Designing a minibinder against a Paludibacter methyltransferase

The target is methylated-DNA--protein-cysteine methyltransferase from Paludibacter.

Target sequence: MVETSCIRLINTPVGTLRIKGNAEAVTAVEFDDKHEYYVEGELTKPVEMCINQLHEYFRGTLTAFSVPVQMDGTKFQQKVWDSLRDIPFAEQVSYGKIAEEIGTPNGQRAVGNANNHNPIAIVVPCHRVIGADGKLVGYAGGLWRKAWLLEHEAKIAGKESLSLL

Starting minibinder: MKITIKANNLEEFIEALKEIVKRLGKALSDEEVSRILEELREKFGYRVYYFRNEDGGLEIILTR

Structure prediction before any mutation:
Amino acid sequence: MVETSCIRLINTPVGTLRIKGNAEAVTAVEFDDKHEYYVEGELTKPVEMCINQLHEYFRGTLTAFSVPVQMDGTKFQQKVWDSLRDIPFAEQVSYGKIAEEIGTPNGQRAVGNANNHNPIAIVVPCHRVIGADGKLVGYAGGLWRKAWLLEHEAKIAGKESLSLL
Amino acid sequence: MKITIKANNLEEFIEALKEIVKRLGKALSDEEVSRILEELREKFGYRVYYFRNEDGGLEIILTR
């Protein structure tokens, strides 16, 4: 059971983020599209650390998160989310590759479901999982945010990047 | 439908692709989009991402 005692909001290029945590870890990073502006509790060290690291990520000076996280989910979901944490900045893997890595061949659909239920956006990089042909399939925060994050990471890594609308 | 881009270089290819996306993006199937983008991957070495927005419009990101 994951307990939340601290909620904070920050503004970013992909909108307002809601950051939840407790004294030991961050428990959620969510998109606040409804502008609820809900803040709760005393600021905890993990939430403060997450805020600082997210600012550095968007500035382009941080490529790996080190904030402690706690994620509540099934055994399968946790296998998927742990595998996501190994995907380096500005790299991507297919849903099929993740399925193979966690020992569930042909489990691409189940991996996609678990990926979309990631409670800690950006910090646990579900945006780095894509279709084998480059198609962006799902993202809890909407595909425009997934595309933005992928393009951001490519630019920071020095890759040539072009967007067509 | 079958669309073929004839281009002598990347710049010509990108300009033609922009026009196709603008004029035909909503009408193309995902299979047709993937086929068109395969040339960017094979001839020019791009990694390609694409999706459809809420209006059905096609959005494409190229990196290398």

Every structure here is a computed model of target and binder, and every binding outcome is a prediction rather than a measurement.

Round 1 tries L58G in the binder's second strand, and the modelled interface deteriorates sharply. The leucine only grazes target L164 and L165, yet with glycine there is no reliable docked position. So light a contact hardly explains the loss. Glycine is a poor strand former, so the swap may unsettle the binder itself. The starting design remains the parent sequence.

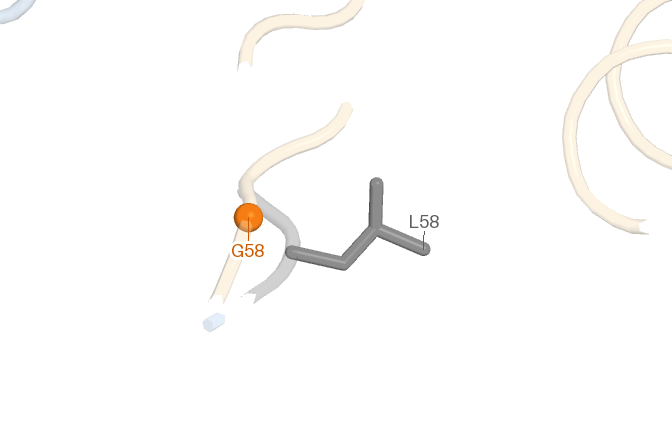
L58G laid onto the earlier pose, with the old side chain gray and the new one orange; target residues, blue in the close-ups, are too distant to appear here. Throughout, dashed lines are the polar contacts of just the one model drawn; the text counts only contacts that most of the models share.

In round 2, L62Y makes the modelled interface deteriorate. Binder L62, also in the second strand, pairs its backbone with target L162 and rests against that residue's side chain. The tyrosine variant cannot be placed with confidence, perhaps because a large ring with a polar tip fits poorly beside the target's leucine. L62 stays.

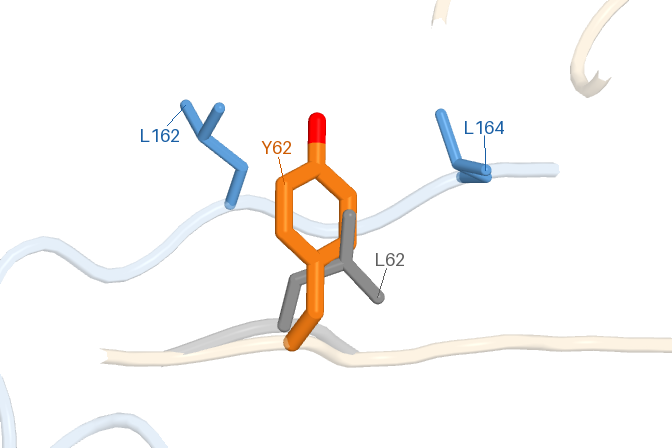
L62Y beside target L162 and L164.

Round 3 combines L10F/Y50W/F51Y, and the modelled interface improves. F10, in the first helix, now brushes target L162. In the first strand, W50 keeps the backbone hydrogen bonds to target G134 and L136 and the packing against G134 and K135, while its hydrogen bond to D133 goes to that residue's backbone. Y51 still lies against target L136, L143 and A147, though W144 drops out of contact in this model. No swap can be credited alone, and all three enter the parent sequence.

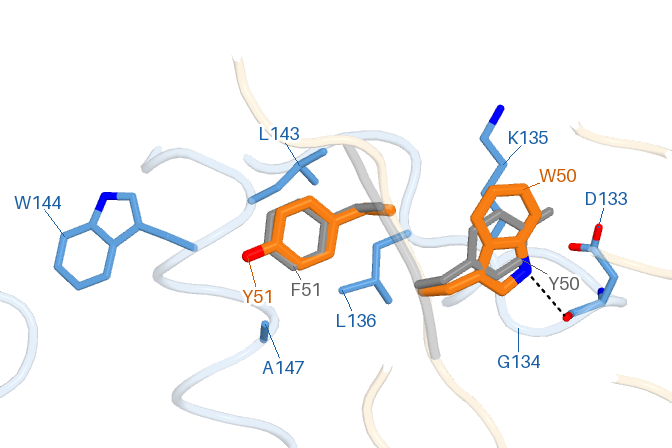
Y50W and F51Y with target D133, G134, K135, L136, L143, W144 and A147.

With Y49F alone in round 4, the modelled interface improves. This first-strand ring sits against target Q92, I130, L136 and L150 both before and after the swap, and only its hydrogen bond to Q92 disappears. The site is mostly hydrophobic, so the hydroxyl probably costs more to bury than its bond repays. F49 is carried forward.

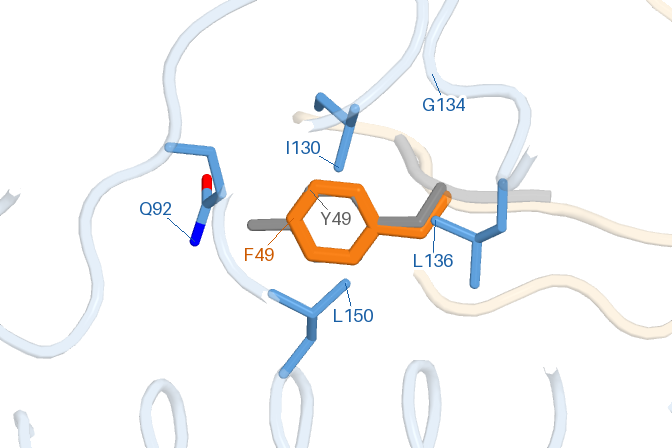
Y49F among target Q92, I130, G134, L136 and L150.

Round 5 brings S34Q/R64I, and the modelled interface deteriorates badly. Q34, in the second helix, preserves the serine's hydrogen bond to target D133 and adds packing. At the binder's C-terminus, I64 keeps the backbone pairing with target E160 but trades a salt bridge for side-chain packing. The lost charge pair may contribute, but these modest changes do not explain so large a drop. Neither swap is kept.

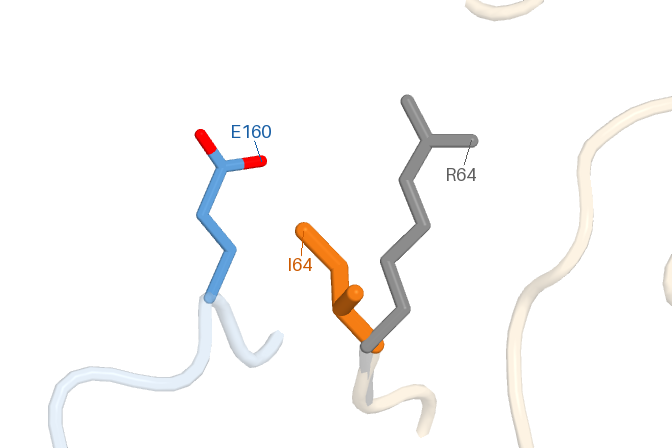
R64I next to target E160.

Round 6 tests F49K/Y51Q/I60A, and the modelled interface deteriorates steeply, with no dependable pose. The binder's rings at 49 and 51 had covered a hydrophobic surface that includes target I130, L136, L143 and L150, which a charged lysine and a polar glutamine are likely to suit poorly. Alanine may also weaken the strand at 60, where the backbone pairs with target L164. The parent sequence is unchanged.

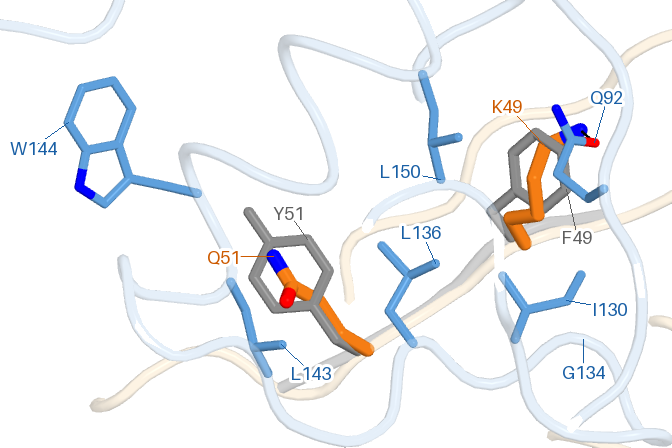
F49K and Y51Q with target Q92, I130, G134, L136, L143, W144 and L150.

Under I60V/L62I/T63D, in round 7, the modelled interface deteriorates. V60 and I62 preserve the backbone pairing with target L164 and L162, with the first gaining packing and the second losing it. T63 had rested on target A154, whereas D63 only skims it and its neighbours, and binder R64 loses its salt bridge to target E160. An acid near both an alanine and a glutamate is a plausible culprit, though it is not tested alone. The set is dropped.

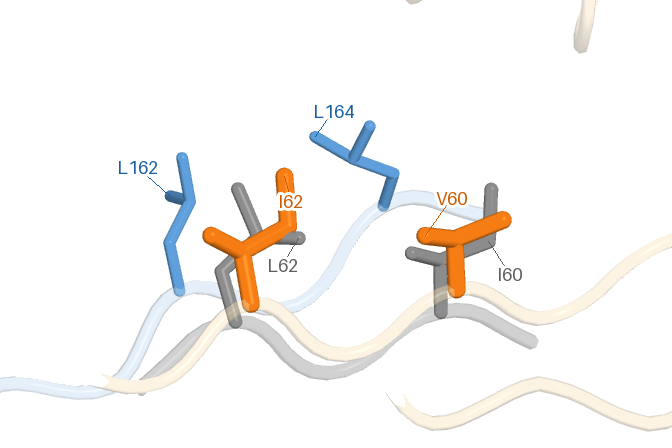
L62I and I60V alongside target L162 and L164.

Round 8 introduces D30W/R41Y/W50Y, and the modelled interface deteriorates by a wide margin. In the second helix, W30 replaces a salt bridge to target K135 with packing, and Y41 loses the arginine's hydrogen bond to the backbone of target D133. Binder S34 also lets go of D133. Since Y50 keeps the strand pairing and hydrogen bonds to D133, the helix's lost polar contacts look the likelier cause. The parent sequence stands.

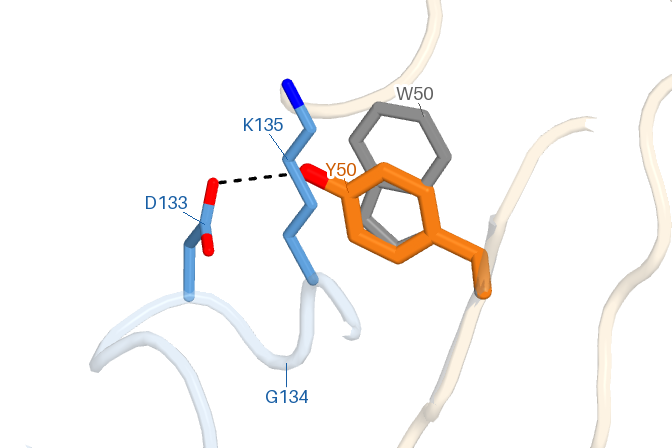
W50Y against target D133, G134 and K135.

The modelled interface also deteriorates with D30Y/S34K in round 9. Y30 leans on target K135 and hydrogen bonds to D133, but the salt bridge is gone. K34 might seem a natural partner for target D133, yet it hardly reaches it and loses the serine's hydrogen bond. Opposite charges presumably help only when the geometry brings them together. Both swaps are discarded.

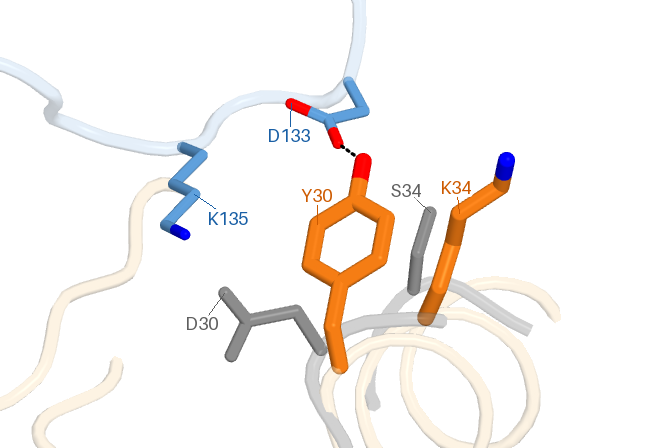
D30Y and S34K near target D133 and K135.

Round 10 makes F10Y/D30S/V48Y, and the modelled interface deteriorates heavily. Y10 grazes target L162 just as phenylalanine did, and S30 reduces the salt bridge with target K135 to a hydrogen bond. Y48, in the first strand, presses on target D133 and G134, which valine scarcely met. Meanwhile binder S34 and R41 lose their hydrogen bonds to D133, and F49 slips off target I130. The new ring may be crowding the target's loop. Nothing is carried forward.

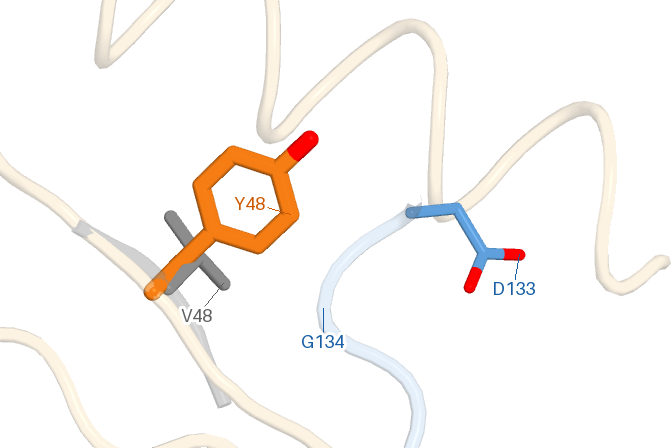
V48Y beside target D133 and G134.

Round 11 applies R47K/T63I/R64I, and the modelled interface improves. K47, in the first strand, keeps the hydrogen bond to target Q92. I63 extends the threonine's packing from target A154 to K159, while I64 retains the backbone pairing with target E160 and settles against L162. More nonpolar contact at the strand's end may be the benefit, although no swap is isolated. R64I also appeared in round 5, so losing its salt bridge is evidently tolerable in some combinations. All three join the parent sequence.

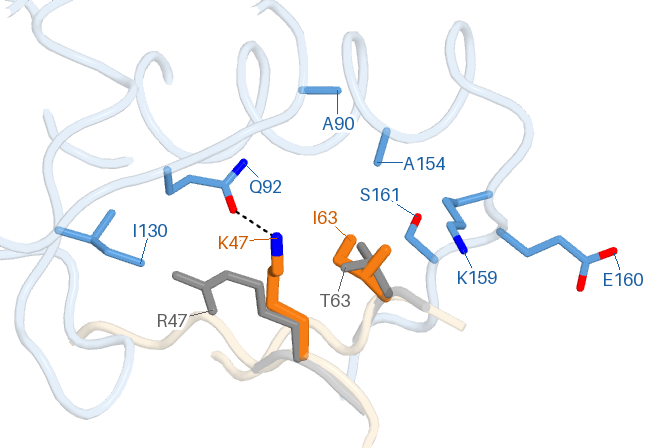
T63I and R47K with target A90, Q92, I130, A154, K159, E160 and S161.

In round 12, R41Y/K47H/Y51W makes the modelled interface deteriorate. Y41 loses hold of target D133 and H47 of target Q92, perhaps because neither ring reaches as a long, flexible side chain can. W51 covers the same target residues as tyrosine, L136, L143 and A147, so its extra bulk finds no new partner. The parent sequence stays as it is.

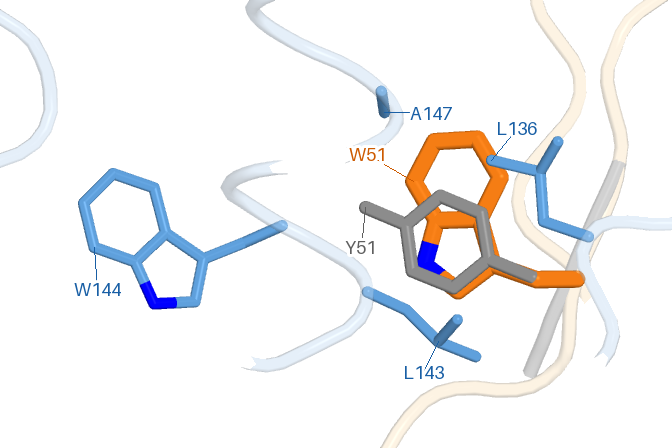
Y51W facing target L136, L143, W144 and A147.

Round 13 tries R41L by itself, and the modelled interface deteriorates. Arginine packs against target D133 and donates a hydrogen bond to its backbone, while leucine makes no lasting contact. Together with the tyrosine variants, this suggests that position 41 needs both reach and a hydrogen bond donor. R41 is retained.

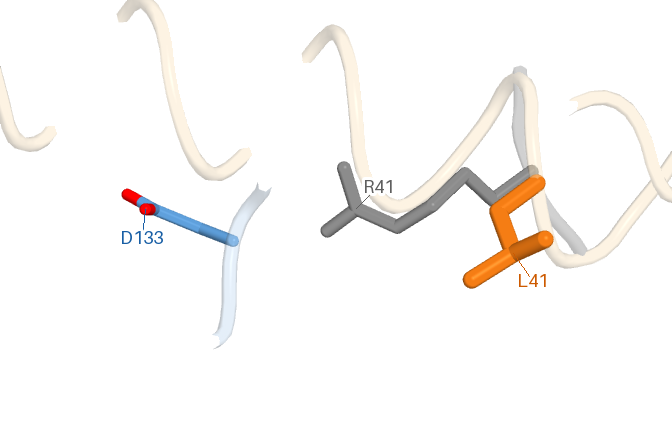
R41L near target D133.

With W50L/Y51M in round 14, the modelled interface deteriorates severely and no trustworthy pose emerges. Binder W50 had lain across target D133, G134 and K135, and Y51 against L136, L143 and A147. Both replacements are hydrophobic, so greasiness alone seems insufficient, and the broad face of a ring probably matters at one or both positions. The aromatic pair stays.

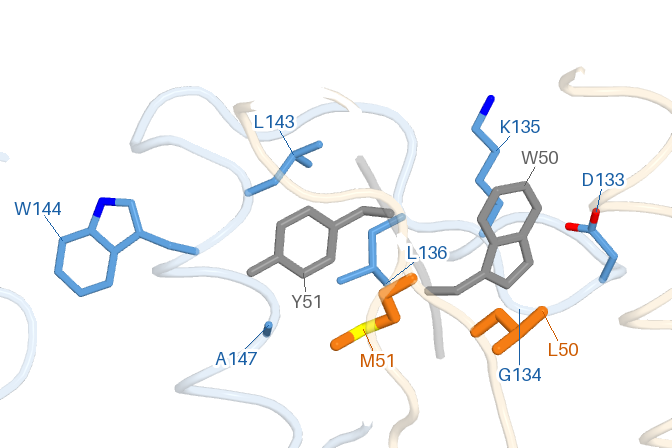
Y51M and W50L laid onto the earlier pose, with target D133, G134, K135, L136, L143, W144 and A147.

Round 15 tests W50N/L58W/I60W, and the modelled interface deteriorates drastically, again without a settled placement. Asparagine removes the ring that covered target G134 and K135. The new tryptophans add considerable bulk to the second strand, near target L164 and L165, and might disrupt either the strand pairing or the binder's fold. The effects cannot be separated, and none of the swaps is kept.

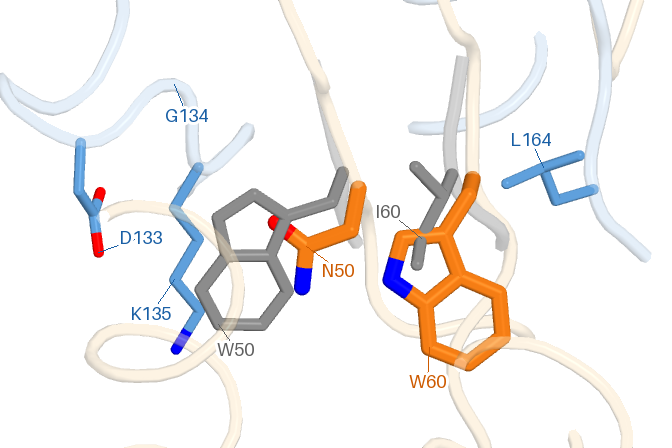
W50N and I60W laid onto the earlier pose, with target D133, G134, K135 and L164.

Round 16 pairs E59H/L62I, and the modelled interface improves. H59 lies against target L165 as glutamate did, and I62 keeps both backbone pairing and packing with target L162. In the first helix, binder I14 and V21 gain contact with target L162 and L165 respectively, though I60 loses its packing against L164. Removing a charge beside a leucine could help, as could isoleucine's preference for strands. Both swaps enter the parent sequence, and the presence of L62I here adds to the suspicion of T63D in round 7.

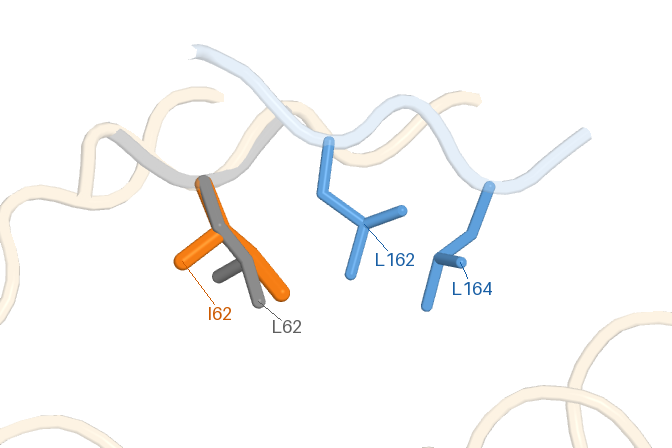
L62I beside target L162 and L164.

F49S is the only swap in round 17, and the modelled interface deteriorates markedly. Phenylalanine spans target Q92, I130, L136 and L150, but serine reaches only L136. Binder K47 also loses its hydrogen bonds to target Q92 and the backbone of A90. The ring appears both to fill a hydrophobic site and to steady its neighbour, so F49 remains.

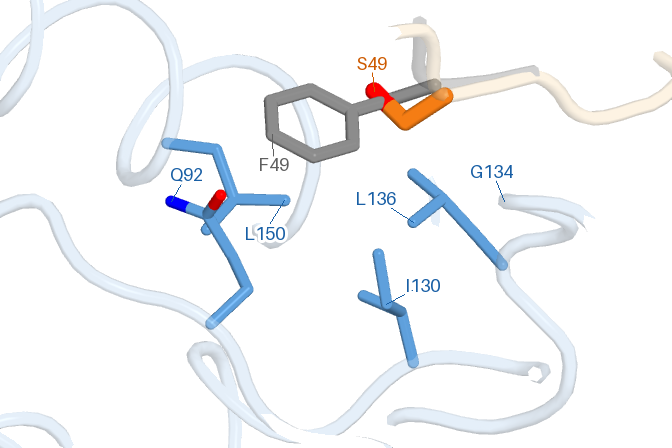
F49S among target Q92, I130, G134, L136 and L150.

After S34Q/I60V in round 18, the modelled interface is essentially unchanged. Q34 contacts target D133 as serine does, and V60 maintains the backbone pairing with target L164. Binder V21 gains packing on L164, while R41 and W50 give up some contact around target D133 and G134. S34Q is tolerated here, so round 5's drop seems to depend on its context. The parent sequence is kept.

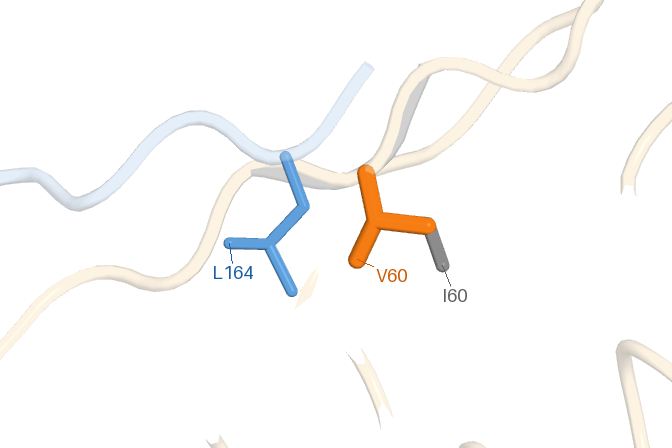
I60V next to target L164.

Round 19 tries E32M/G57E/I60V, and the modelled interface holds about level. Position 32, in the second helix, has no stable target contact with either residue. E57, in the second strand, only brushes target L165, and V60 again pairs with target L164. Peripheral or conservative swaps like these seem to matter little, and none is adopted.

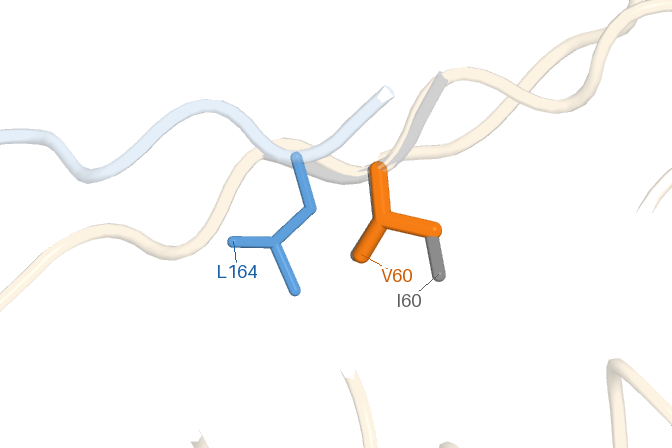
I60V alongside target L164.

The best design overall comes from round 16 and carries L10F/R47K/Y49F/Y50W/F51Y/E59H/L62I/T63I/R64I. Its interface is predicted with confidence and is greatly improved over the starting model.

Final sequence: MKITIKANNFEEFIEALKEIVKRLGKALSDEEVSRILEELREKFGYKVFWYRNEDGGLHIIIII

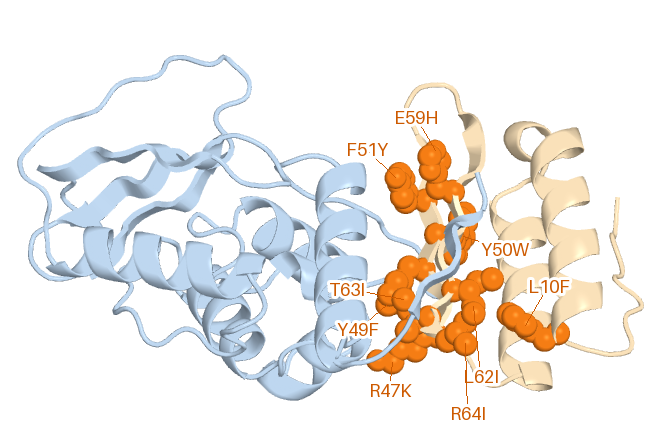
The final complex, with the target pale blue, the binder pale orange and the side chains that differ from the start as orange spheres.

For this target, the predictions favor a binder that makes backbone hydrogen bonds along two stretches: position 50 with target G134 and L136, and positions 60, 62 and 64 with target L164, L162 and E160. In the first strand they favor a run of aromatic residues. The clearest case is phenylalanine at 49, against target I130, L136 and L150, where it outperforms both tyrosine and serine. The best model follows it with tryptophan at 50, over target G134 and K135, and tyrosine at 51, against L136, L143 and A147.

In the second strand, the favored side chains from 60 to 64 are branched and nonpolar, with I61 meeting target A147 and E151 and I63 meeting A154 and K159. Binder H59 and the first helix's I14, L17, K18 and V21 cover target L162, L164 and L165. The polar contacts worth preserving run from binder D30 to target K135, from S34 and R41 to D133, and from K47 to Q92 and A90.

The predictions argue against glycine at 58, tyrosine at 62, serine at 49 and leucine at 41, each tested alone. With less certainty, because the swaps came in groups, they also discourage removing the rings at 50 and 51, adding bulk at 48, 58 or 60, placing an acid at 63, and giving up the aspartate at 30.